Antibody Fv designs against phospholipase A2

Target, phospholipase A2 from Teleostei: MNTCVTVFFLAVGLSVVHSLDYRALHQFRAMILCMKPDSWPALDYADYGCYCGLGGSGNPVDELDRCCQVHDQCYSDAMQHPECWPILDNPYTEIYDYTCDEANKKLTCTSSNDECEMFICECDRKAAECFGISTWHPEHEHLPSDRCQ

Starting Fv (heavy chain H: and light chain L:, each numbered sequentially; target residues take no prefix): VH: DVQLQESGPSLVKPSQTLSLTCSVTGDSITNKYWSWIRKFPGNRLEYMGYVGYGRRKNYNPSLKSRISITRDTSKNQYYLDLNSVTTEDTATYYCANFSLKYWGQGTLVTVSA VL: DIVLTQSPATLSVTPGNSVSLSCRASQSVYQFLHWYQQKSHESPRLLIKYISQRESGIPSRFRGRGRGTRFRLSINSVETEDFGMYFCQQSETELSTFGGGTKLEIK

Folding the sequences together gives this model.
């Protein structure tokens, strides 16, 4: 890598410690807000349990943590399809189409999505609906990493 | 059905602390975020800040540590304290939920000698 | 700090005509742009959330559109109860900001 690219990776690595991929984050955030309109997902789920936030290992500590584990795996599965990489690499665009029925707490990934967009949308939909029915436990926020082995 | 209601003094002297209470009914404040907003003469809205659960809170930088937002879950209330007020703090004060869907009716607070 | 600039500041219209109000953000707010109506001596009323989603009970003559930094609120066939102040609000950042407002008044 050239010097400019190397500096960019280091800066992005330091910044990303506190955030997820922007393109998935803001649409996924909006899905979570459909289910829990009074939450702040970037704070509430950025460092929770073993799987909510960056990385993941060990056994999930509760149902919410399990929602995050499944979501992490769902994105990992999408990465096995190189045709989906351009969608996953686009940090600033809307990457799929969905609807929110807030009254019924129902998210729908629409038929206008192509195969990759639908896969990623379904990853986010399932997690957001899972978050909506899972209890948030204060003792699991900022969980020490030695509890995740 | 969530309802919010502001209460507190309508007149405060300069240099004093403005203290308001928001009473919430129809929902528990325990695991949610709650906001204060004010509207100045001339129809400008300013988001003042919020309080959440644990130690979560954040304040508009324009208020420069004069502001404190606290809560009492046993009373299902949250509070605004604004220190060292001036006449420029004259406004209608609203409490609201975090998504700004449910608002109190607002209370006009006048700061004058 | 995300600045929302609304234009025009005042919009005079005869009931029955249609209008469009503008909100521009200083940086992208993605879908986190919302519209409020406030009549004299009332609290703000949420009209449109997430650019285009009408709140329950809001008439279909209110429509929102936009993307990124540029947003519009349209009112088709303005009715007398529609006069008042209109604000856009962004929730992209932890601390929300509001536009300066557009006053919709009878011509």
């Amino acid at each position: 890598m050239n010097t400019c690219v190397t500096v960019f990776f280091l800066a992005v690595g330091l910044s990303v410690v506190h955030s997820l991929d922007y393109r998935a984050l803001h649409q996924f955030r909006a899905m979570i807000l459909c289910m829990k309109p009074d939450s702040w997902p970037a704070l509430d789920y950025a460092d929770y349990g073993c799987y909510c936030g960056l990385g993941g290992s060990g056994n999930p500590v509760d149902e919410l943590d399990r929602c995050c584990q499944v979501h992490d795996q769902c994105y990992s599965d999408a990465m096995q399809h190189p045709e989906c990489w351009p969608i996953l690499d686009n940090p600033y665009t809307e990457i799929y189409d969905y609807t929110c029925d807030e009254a019924n707490k129902k998210l729908t990934c629409t038929s206008s999505n192509d195969e990759c967009e639908m896969f990623i949308c379904e990853c986010d939909r399932k997690a957001a609906e899972c978050f909506g029915i899972s209890t948030w436990h204060p003792e699991h926020e900022h969980l020490p990493s030695d509890r995740c082995q | 059905d969530v309802q919010l209601q502001e209460s507190g003094p309508s007149l405060v002297k300069p240099s004093q602390t403005l203290s308001l209470t928001c009473s919430v009914t129809g929902d528990s404040i325990t695991n949610k975020y709650w906001s204060w907003i004010r509207k100045f003469p001339g129809n400008r809205l300013e988001y003042m800040g919020y309080v959440g659960y644990g130690r979560r809170k954040n304040y508009n930088p324009s208020l420069k540590s004069r502001i404190s937002i606290t809560r009492d879950t046993s009373k299902n209330q949250y509070y605004l304290d604004l220190n060292s007020v001036t006449t420029e703090d004259t406004a209608t004060y609203y409490c609201a939920n975090f998504s700004l869907k449910y608002w109190g009716q607002g209370t006009l607070v006048t700061v004058s000698a | 700090d995300i600045v929302l600039t609304q234009s025009p500041a005042t919009l005079s219209v005869t009931p029955g005509n249609s209008v469009s109000l503008s909100c521009r953000a200083s940086q992208s707010v993605y879908q986190f742009l919302h519209w409020y109506q406030q009549k004299s001596h009332e609290s703000p009323r949420l009209l449109i959330k997430y650019i285009s989603q009408r709140e329950s009970g809001i008439p279909s003559r209110f429509r929102g559109r936009g993307r990124g930094t540029r947003f519009r609120l349209s009112i088709n066939s303005v009715e007398t109860e529609d006069f008042g102040m209109y604000f856009c609000q962004q929730s992209e950042t932890e601390l929300s900001t509001f536009g300066g407002g557009t006053k919709l008044e009878i011509k």

All structures were predicted, and every change in binding came from a computational assessment of those interfaces, not from measurement.

1. L:E55S/S91G left predicted binding essentially unchanged, and the starting design remained the current lead. L:Glu55 in CDR-L2 had sat near the like-charged Glu102, whereas serine made no consistent contact. In CDR-L3, glycine gave up the backbone hydrogen bond from L:Ser91 to Arg29 and only grazed Arg29 and Trp40. Relief of repulsion may have offset the lost bond, or neither mattered much.

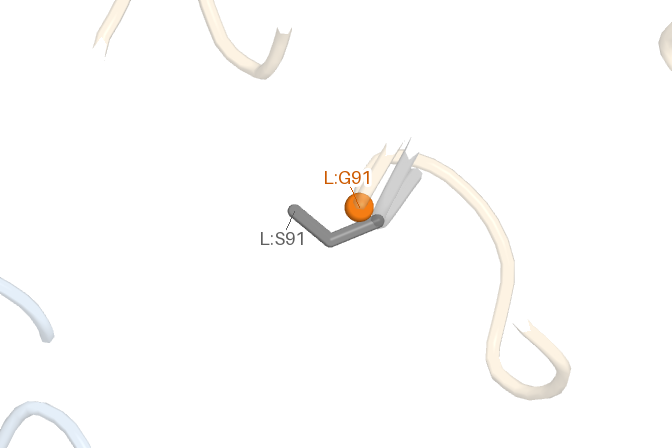
L:S91G, with no target residue near enough to draw; close-ups show old side chains in gray, new ones in orange and target residues in blue. Throughout, dashed lines are the polar contacts of just the one model drawn; some don't hold up in repeat predictions, and the text doesn't count them.

2. H:Y53F with L:E94Y made the modelled interaction far weaker. H:Tyr53 in CDR-H2 had hydrogen-bonded to Asp44 and rested against Trp136, while L:Glu94 in CDR-L3 had lightly touched Trp40 and Leu43. The variant could not be placed reliably, so its contacts offered no explanation, and neither substitution could be singled out.

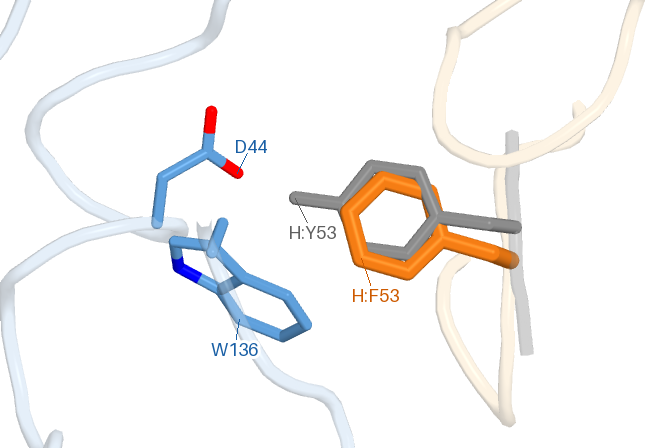
H:Y53F beside target Asp44 and Trp136.

3. L:Y50W/E94L had a strongly negative predicted effect. L:Tyr50 in CDR-L2 had only brushed Leu33, and L:Glu94 had been similarly peripheral. No dependable model of the new complex emerged. Loss of L:Glu94 was common to this design and the previous one, suggesting that it mattered more than its sparse contacts implied.

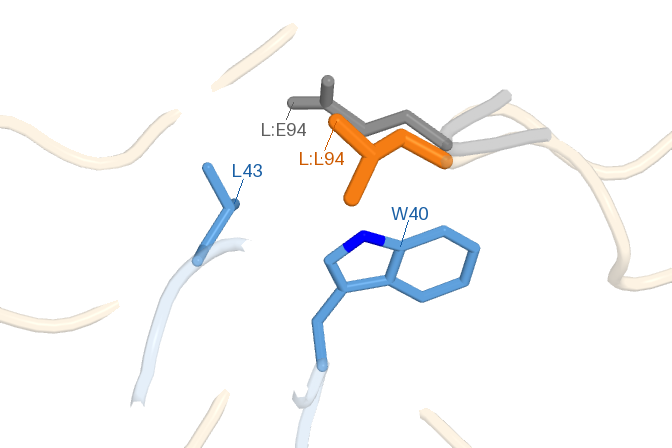
L:E94L beside target Trp40 and Leu43.

4. H:Y53N with L:E92G was predicted to bind worse. The substitutions removed both the ring lying against Trp136 and the CDR-L3 carboxylate that formed a salt bridge with Arg29. Either loss could have contributed, but the variant's position on the target was too uncertain to tell.

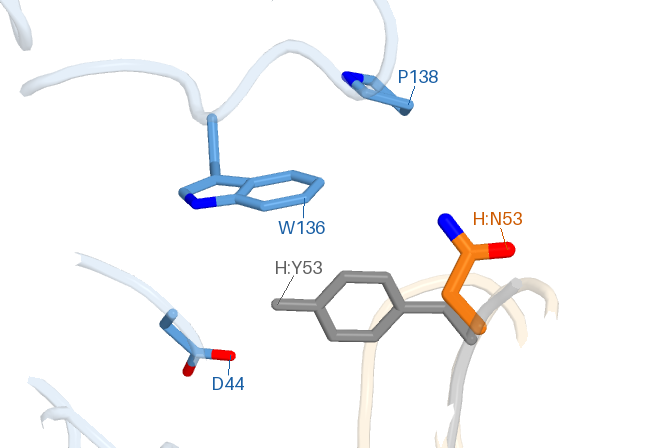
H:Y53N laid onto the earlier design's pose, with target Asp44, Trp136 and Pro138.

5. L:F32I alone sharply reduced predicted binding. L:Phe32 in CDR-L1 had lain against His26, Arg29 and Ala30 on a target helix. Isoleucine is also hydrophobic, but its branched shape probably could not cover this surface as a flat ring did. Its own contacts could not be established.

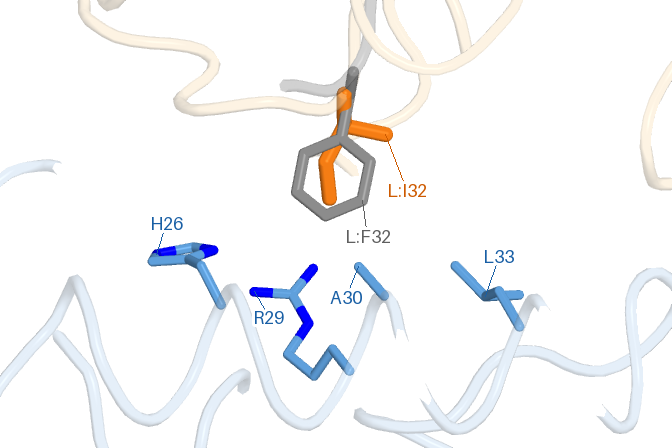
L:F32I with target His26, Arg29, Ala30 and Leu33.

6. H:N31Q/F98R strengthened the modelled interaction and became the current lead. H:Asn31 in CDR-H1 had made no lasting contact, while the longer glutamine reached the Trp136 backbone with a hydrogen bond. In CDR-H3, phenylalanine packing against Ser39 and Trp40 gave way to arginine packing against Asp38 and Trp40, plausibly helped by placing a positive charge near the aspartate. Elsewhere, L:Ser91 lost its backbone bond to Arg29. This design did not separate the two substitutions' contributions.

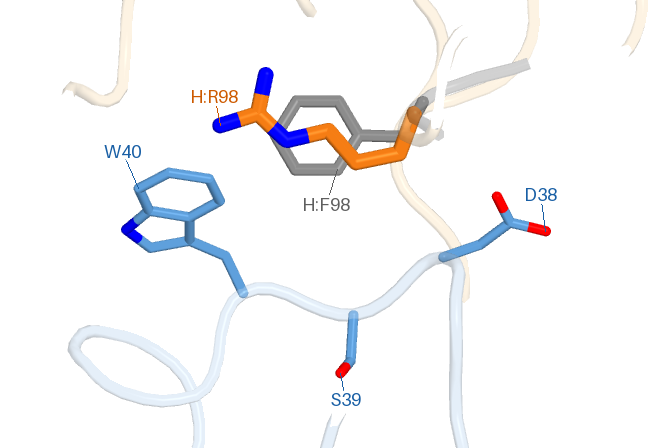
H:F98R with target Asp38, Ser39 and Trp40.

7. With L:Q31E/E92L, predicted binding was reduced. In CDR-L1, glutamate retained the packing against His26 and Ala30 and hydrogen-bonded to His26, where L:Gln31 had bonded to that residue's backbone. L:Leu92 kept the backbone bond to Arg29 but could not form the salt bridge, and L:Tyr30 lost contact with target Thr93. The missing charge pair was a likely cause, consistent with design 4, though neither design isolated it.

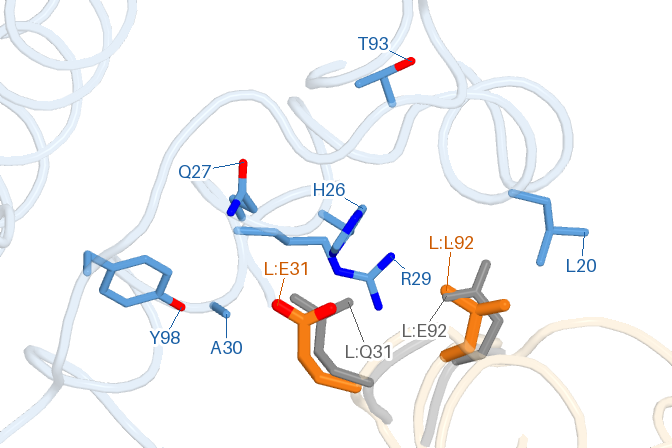
L:Q31E/E92L with target residues including His26, Arg29, Ala30 and Thr93.

8. The predicted effect of H:Q31A was negative. Alanine, short and without an amide, lost the hydrogen bond to the Trp136 backbone and found no replacement contact. This single substitution supported a contribution from H:Gln31 to the gain in design 6.

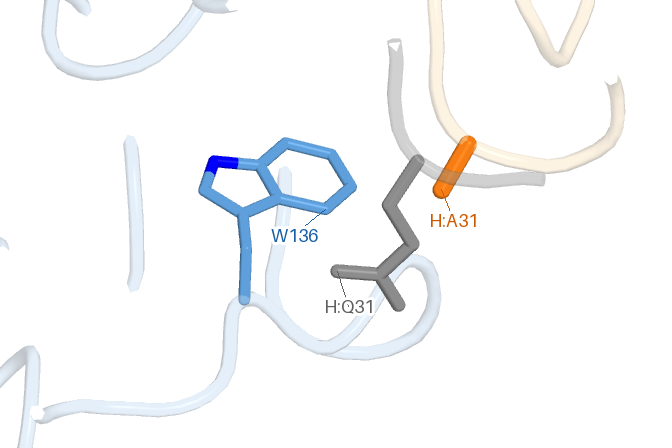
H:Q31A beside target Trp136.

9. H:Y53M improved predicted binding and was carried into the current lead. Methionine gave up the tyrosine's hydrogen bond to Asp44 but lay against both Asp44 and Trp136. H:Arg98 also gained a backbone hydrogen bond to Asp38, and H:Ser99 came against Pro37. The hydroxyl was evidently dispensable here, and a flexible hydrophobic side chain may have let the heavy-chain loops settle more closely.

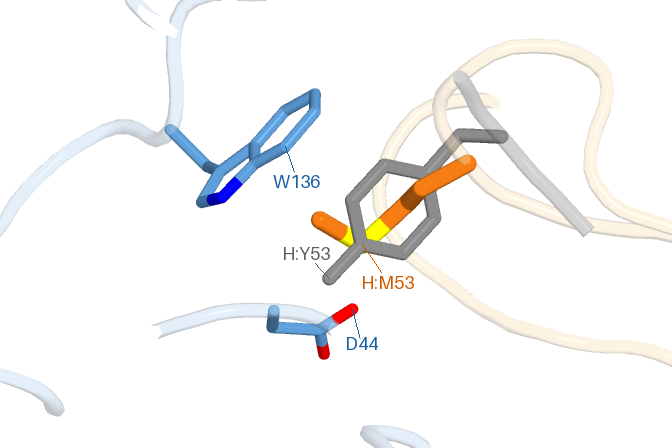
H:Y53M with target Asp44 and Trp136.

10. The modelled interaction got weaker with H:K32R and L:Y50I. Arginine in CDR-H1 preserved the lysine's packing and salt bridge with Asp38, and isoleucine only skimmed Ala30 and Leu33. Some packing was gained elsewhere, but H:Gln31 lost its bond to Trp136, and H:Tyr33 lost its backbone bond with Asp38 and its contact with Ser39. Disturbance of CDR-H1 may have outweighed the gains, although either substitution could have been responsible.

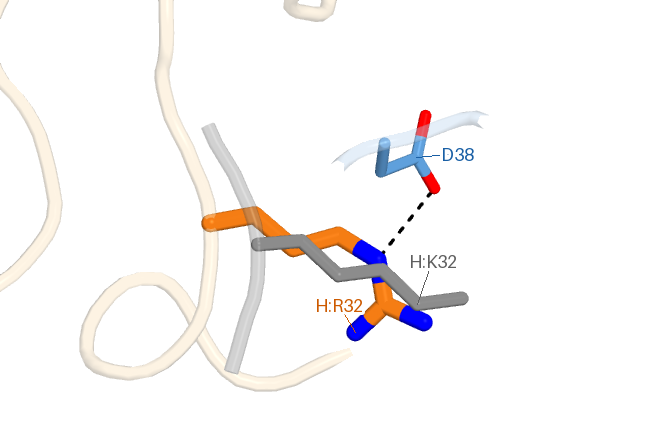
H:K32R beside target Asp38.

11. H:R98E with L:T93S was predicted to bind worse than the current lead. Glutamate kept the backbone bond and packing with Asp38 but lost Trp40, and it put a negative charge by an acidic residue. L:Ser93 in CDR-L3 grazed Trp40 just as threonine had. L:Ser91 regained its bond to Arg29, while the L:Glu92 salt bridge and the L:Tyr30 contact with target Thr93 disappeared. The charge reversal seemed the likelier cause, but was not tested alone.

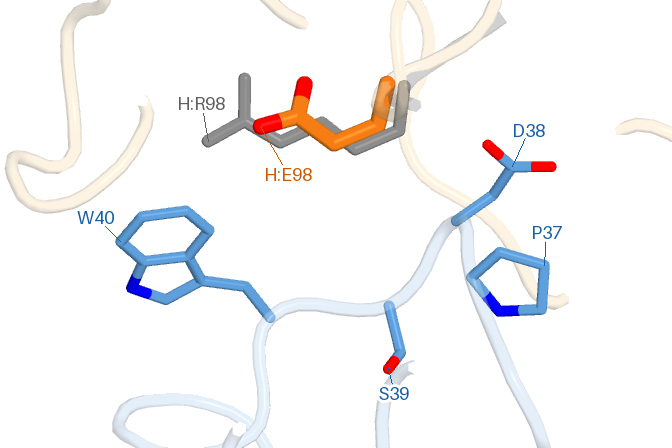
H:R98E with target Pro37, Asp38, Ser39 and Trp40.

12. L:Q31M/S91D had a positive predicted effect, and both substitutions joined the current lead. L:Met31 traded the hydrogen bond to the His26 backbone and the Ala30 contact for packing against His26 and Gln27. L:Asp91 restored a backbone bond to Arg29, and its charge may have suited that arginine, although no salt bridge appeared. H:Arg98 added hydrogen bonds to the Pro37 and Ser39 backbones. The credit could not be divided between the pair.

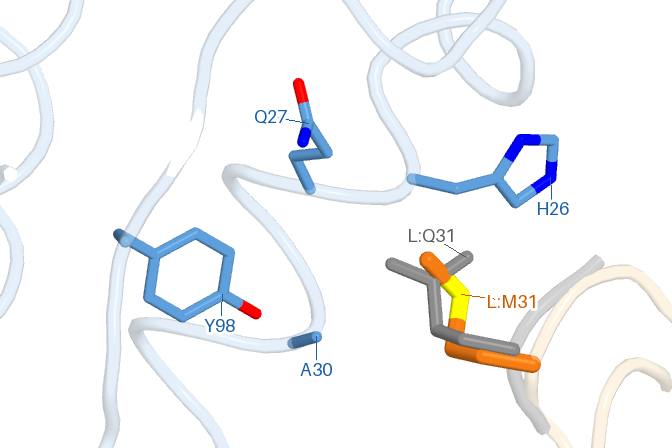
L:Q31M with target His26, Gln27, Ala30 and Tyr98.

13. Predicted binding was about the same after H:G54S, which was not kept. The CDR-H2 glycine had made only glancing contact with Trp136 and Glu141, and serine added a hydrogen bond to Glu141. However, H:Arg98 lost its backbone bond to Asp38, and H:Asp27 came near that same acidic residue, possibly cancelling the benefit.

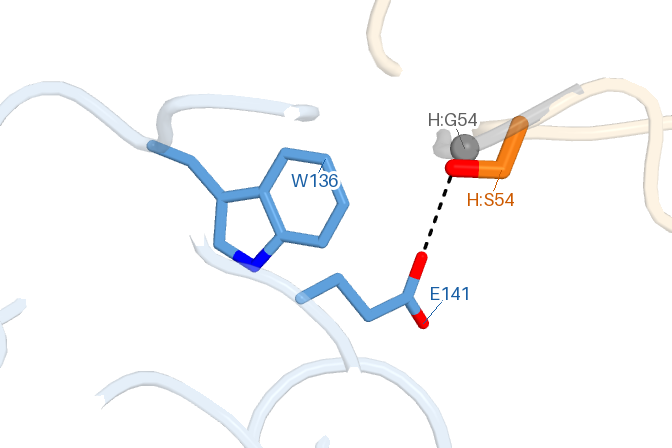
H:G54S beside target Trp136 and Glu141.

14. H:Y33S/M53Y greatly weakened the modelled interaction. H:Tyr33 in CDR-H1 had spanned Ser39, Trp40 and Asp44, with a hydrogen bond to Asp44 and a backbone bond with Asp38. Serine retained only a faint contact with Asp38. The restored H:Tyr53 bonded to Asp44 again, but the H:Gln31 bond to Trp136, the H:Lys32 salt bridge and the H:Arg98 bond to Pro37 were lost. Removing the H:Tyr33 ring probably added to the cost of reversing design 9.

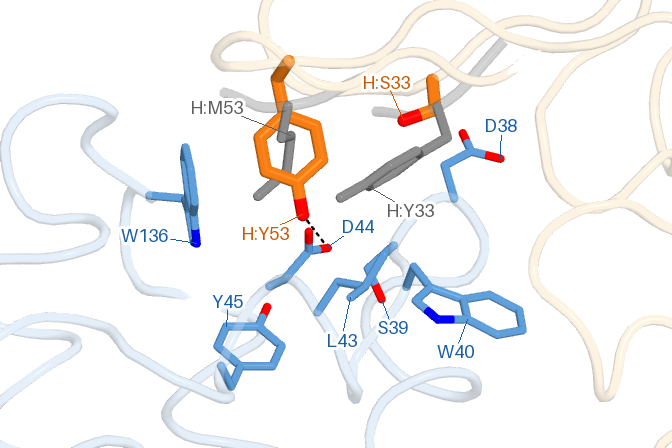
H:Y33S/M53Y with target residues including Asp38, Ser39, Trp40, Asp44 and Trp136.

15. L:E94W was predicted to bind far worse. In the current lead, glutamate lay against Trp40 and Leu43, whereas tryptophan kept only Trp40. H:Tyr50 gained contact with Trp40, but Asp38 lost its backbone bonds with H:Tyr33 and H:Arg98 and its packing with H:Asn97, and had H:Asp27 nearby. The bulky ring may have shifted the interface. Since the tyrosine and leucine designs also fared badly, losing the glutamate's charge or flexibility could have mattered as much as size.

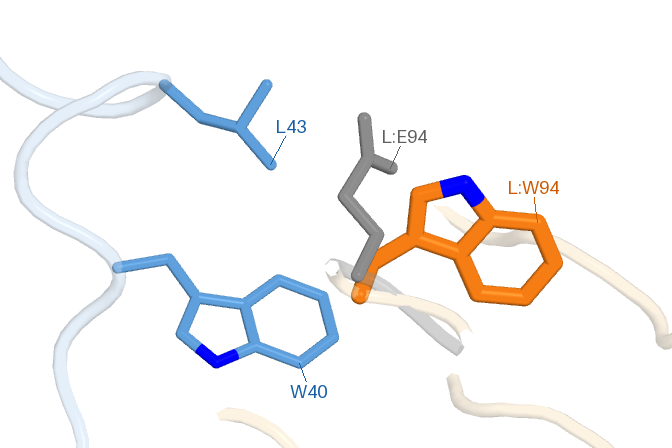
L:E94W with target Trp40 and Leu43.

16. H:Y33F reduced predicted binding. Phenylalanine preserved the backbone bond with Asp38 and the ring packing, even extending it to Leu43, but could not hydrogen-bond to Asp44. H:Asp27 again approached Asp38. Unlike the hydroxyl of H:Tyr53, that of H:Tyr33 appeared to be worth keeping.

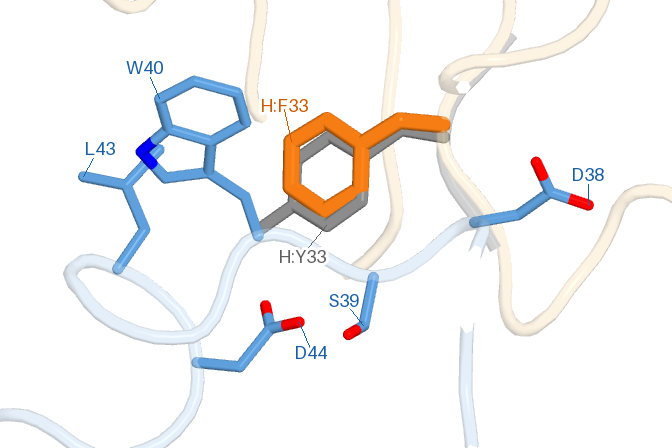
H:Y33F with target Asp38, Ser39, Trp40, Leu43 and Asp44.

The best overall was design 12, carrying H:N31Q/Y53M/F98R and L:Q31M/S91D. Its interface was modelled with confidence, and it was predicted to bind far better than the start.

Final sequence: VH: DVQLQESGPSLVKPSQTLSLTCSVTGDSITQKYWSWIRKFPGNRLEYMGYVGMGRRKNYNPSLKSRISITRDTSKNQYYLDLNSVTTEDTATYYCANRSLKYWGQGTLVTVSA VL: DIVLTQSPATLSVTPGNSVSLSCRASQSVYMFLHWYQQKSHESPRLLIKYISQRESGIPSRFRGRGRGTRFRLSINSVETEDFGMYFCQQDETELSTFGGGTKLEIK

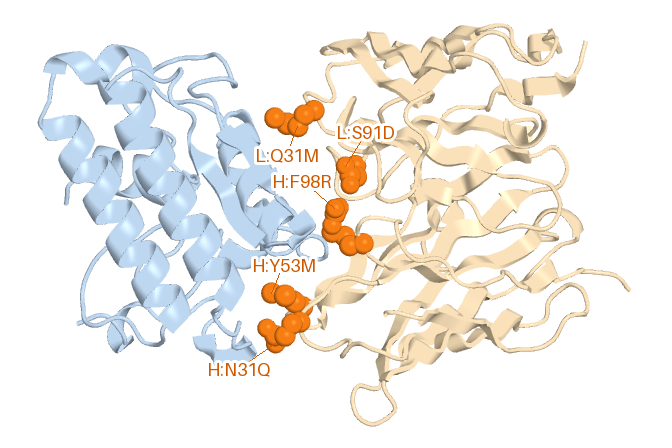
The final complex, with the target in pale blue, the binder in pale orange and side chains that differ from the start as orange spheres.

The predictions favored a heavy chain that gripped the target's Pro37 to Trp40 loop, surrounding Asp38 with basic H:Lys32 and H:Arg98 and polar H:Asn97 and H:Ser99. H:Tyr33 supplied both a ring for Trp40 and a hydroxyl for Asp44. Near Trp136, the long amide of H:Gln31 and flexible, hydrophobic H:Met53 were preferred, while H:Arg56, never varied, paired with Asp44 and Glu141.

On the light chain, they favored aromatic L:Phe32 against the His26 helix, L:Met31 together with L:Asp91, acidic L:Glu92 at Arg29, and L:Glu94 beside Trp40 and Leu43. They argued against removing the L:Phe32 ring or the H:Tyr33 hydroxyl, shortening H:Gln31, and replacing L:Glu94 with a large hydrophobic residue. On the less certain evidence of paired substitutions, they also disfavored an acid in place of H:Arg98 and loss of the L:Glu92 charge.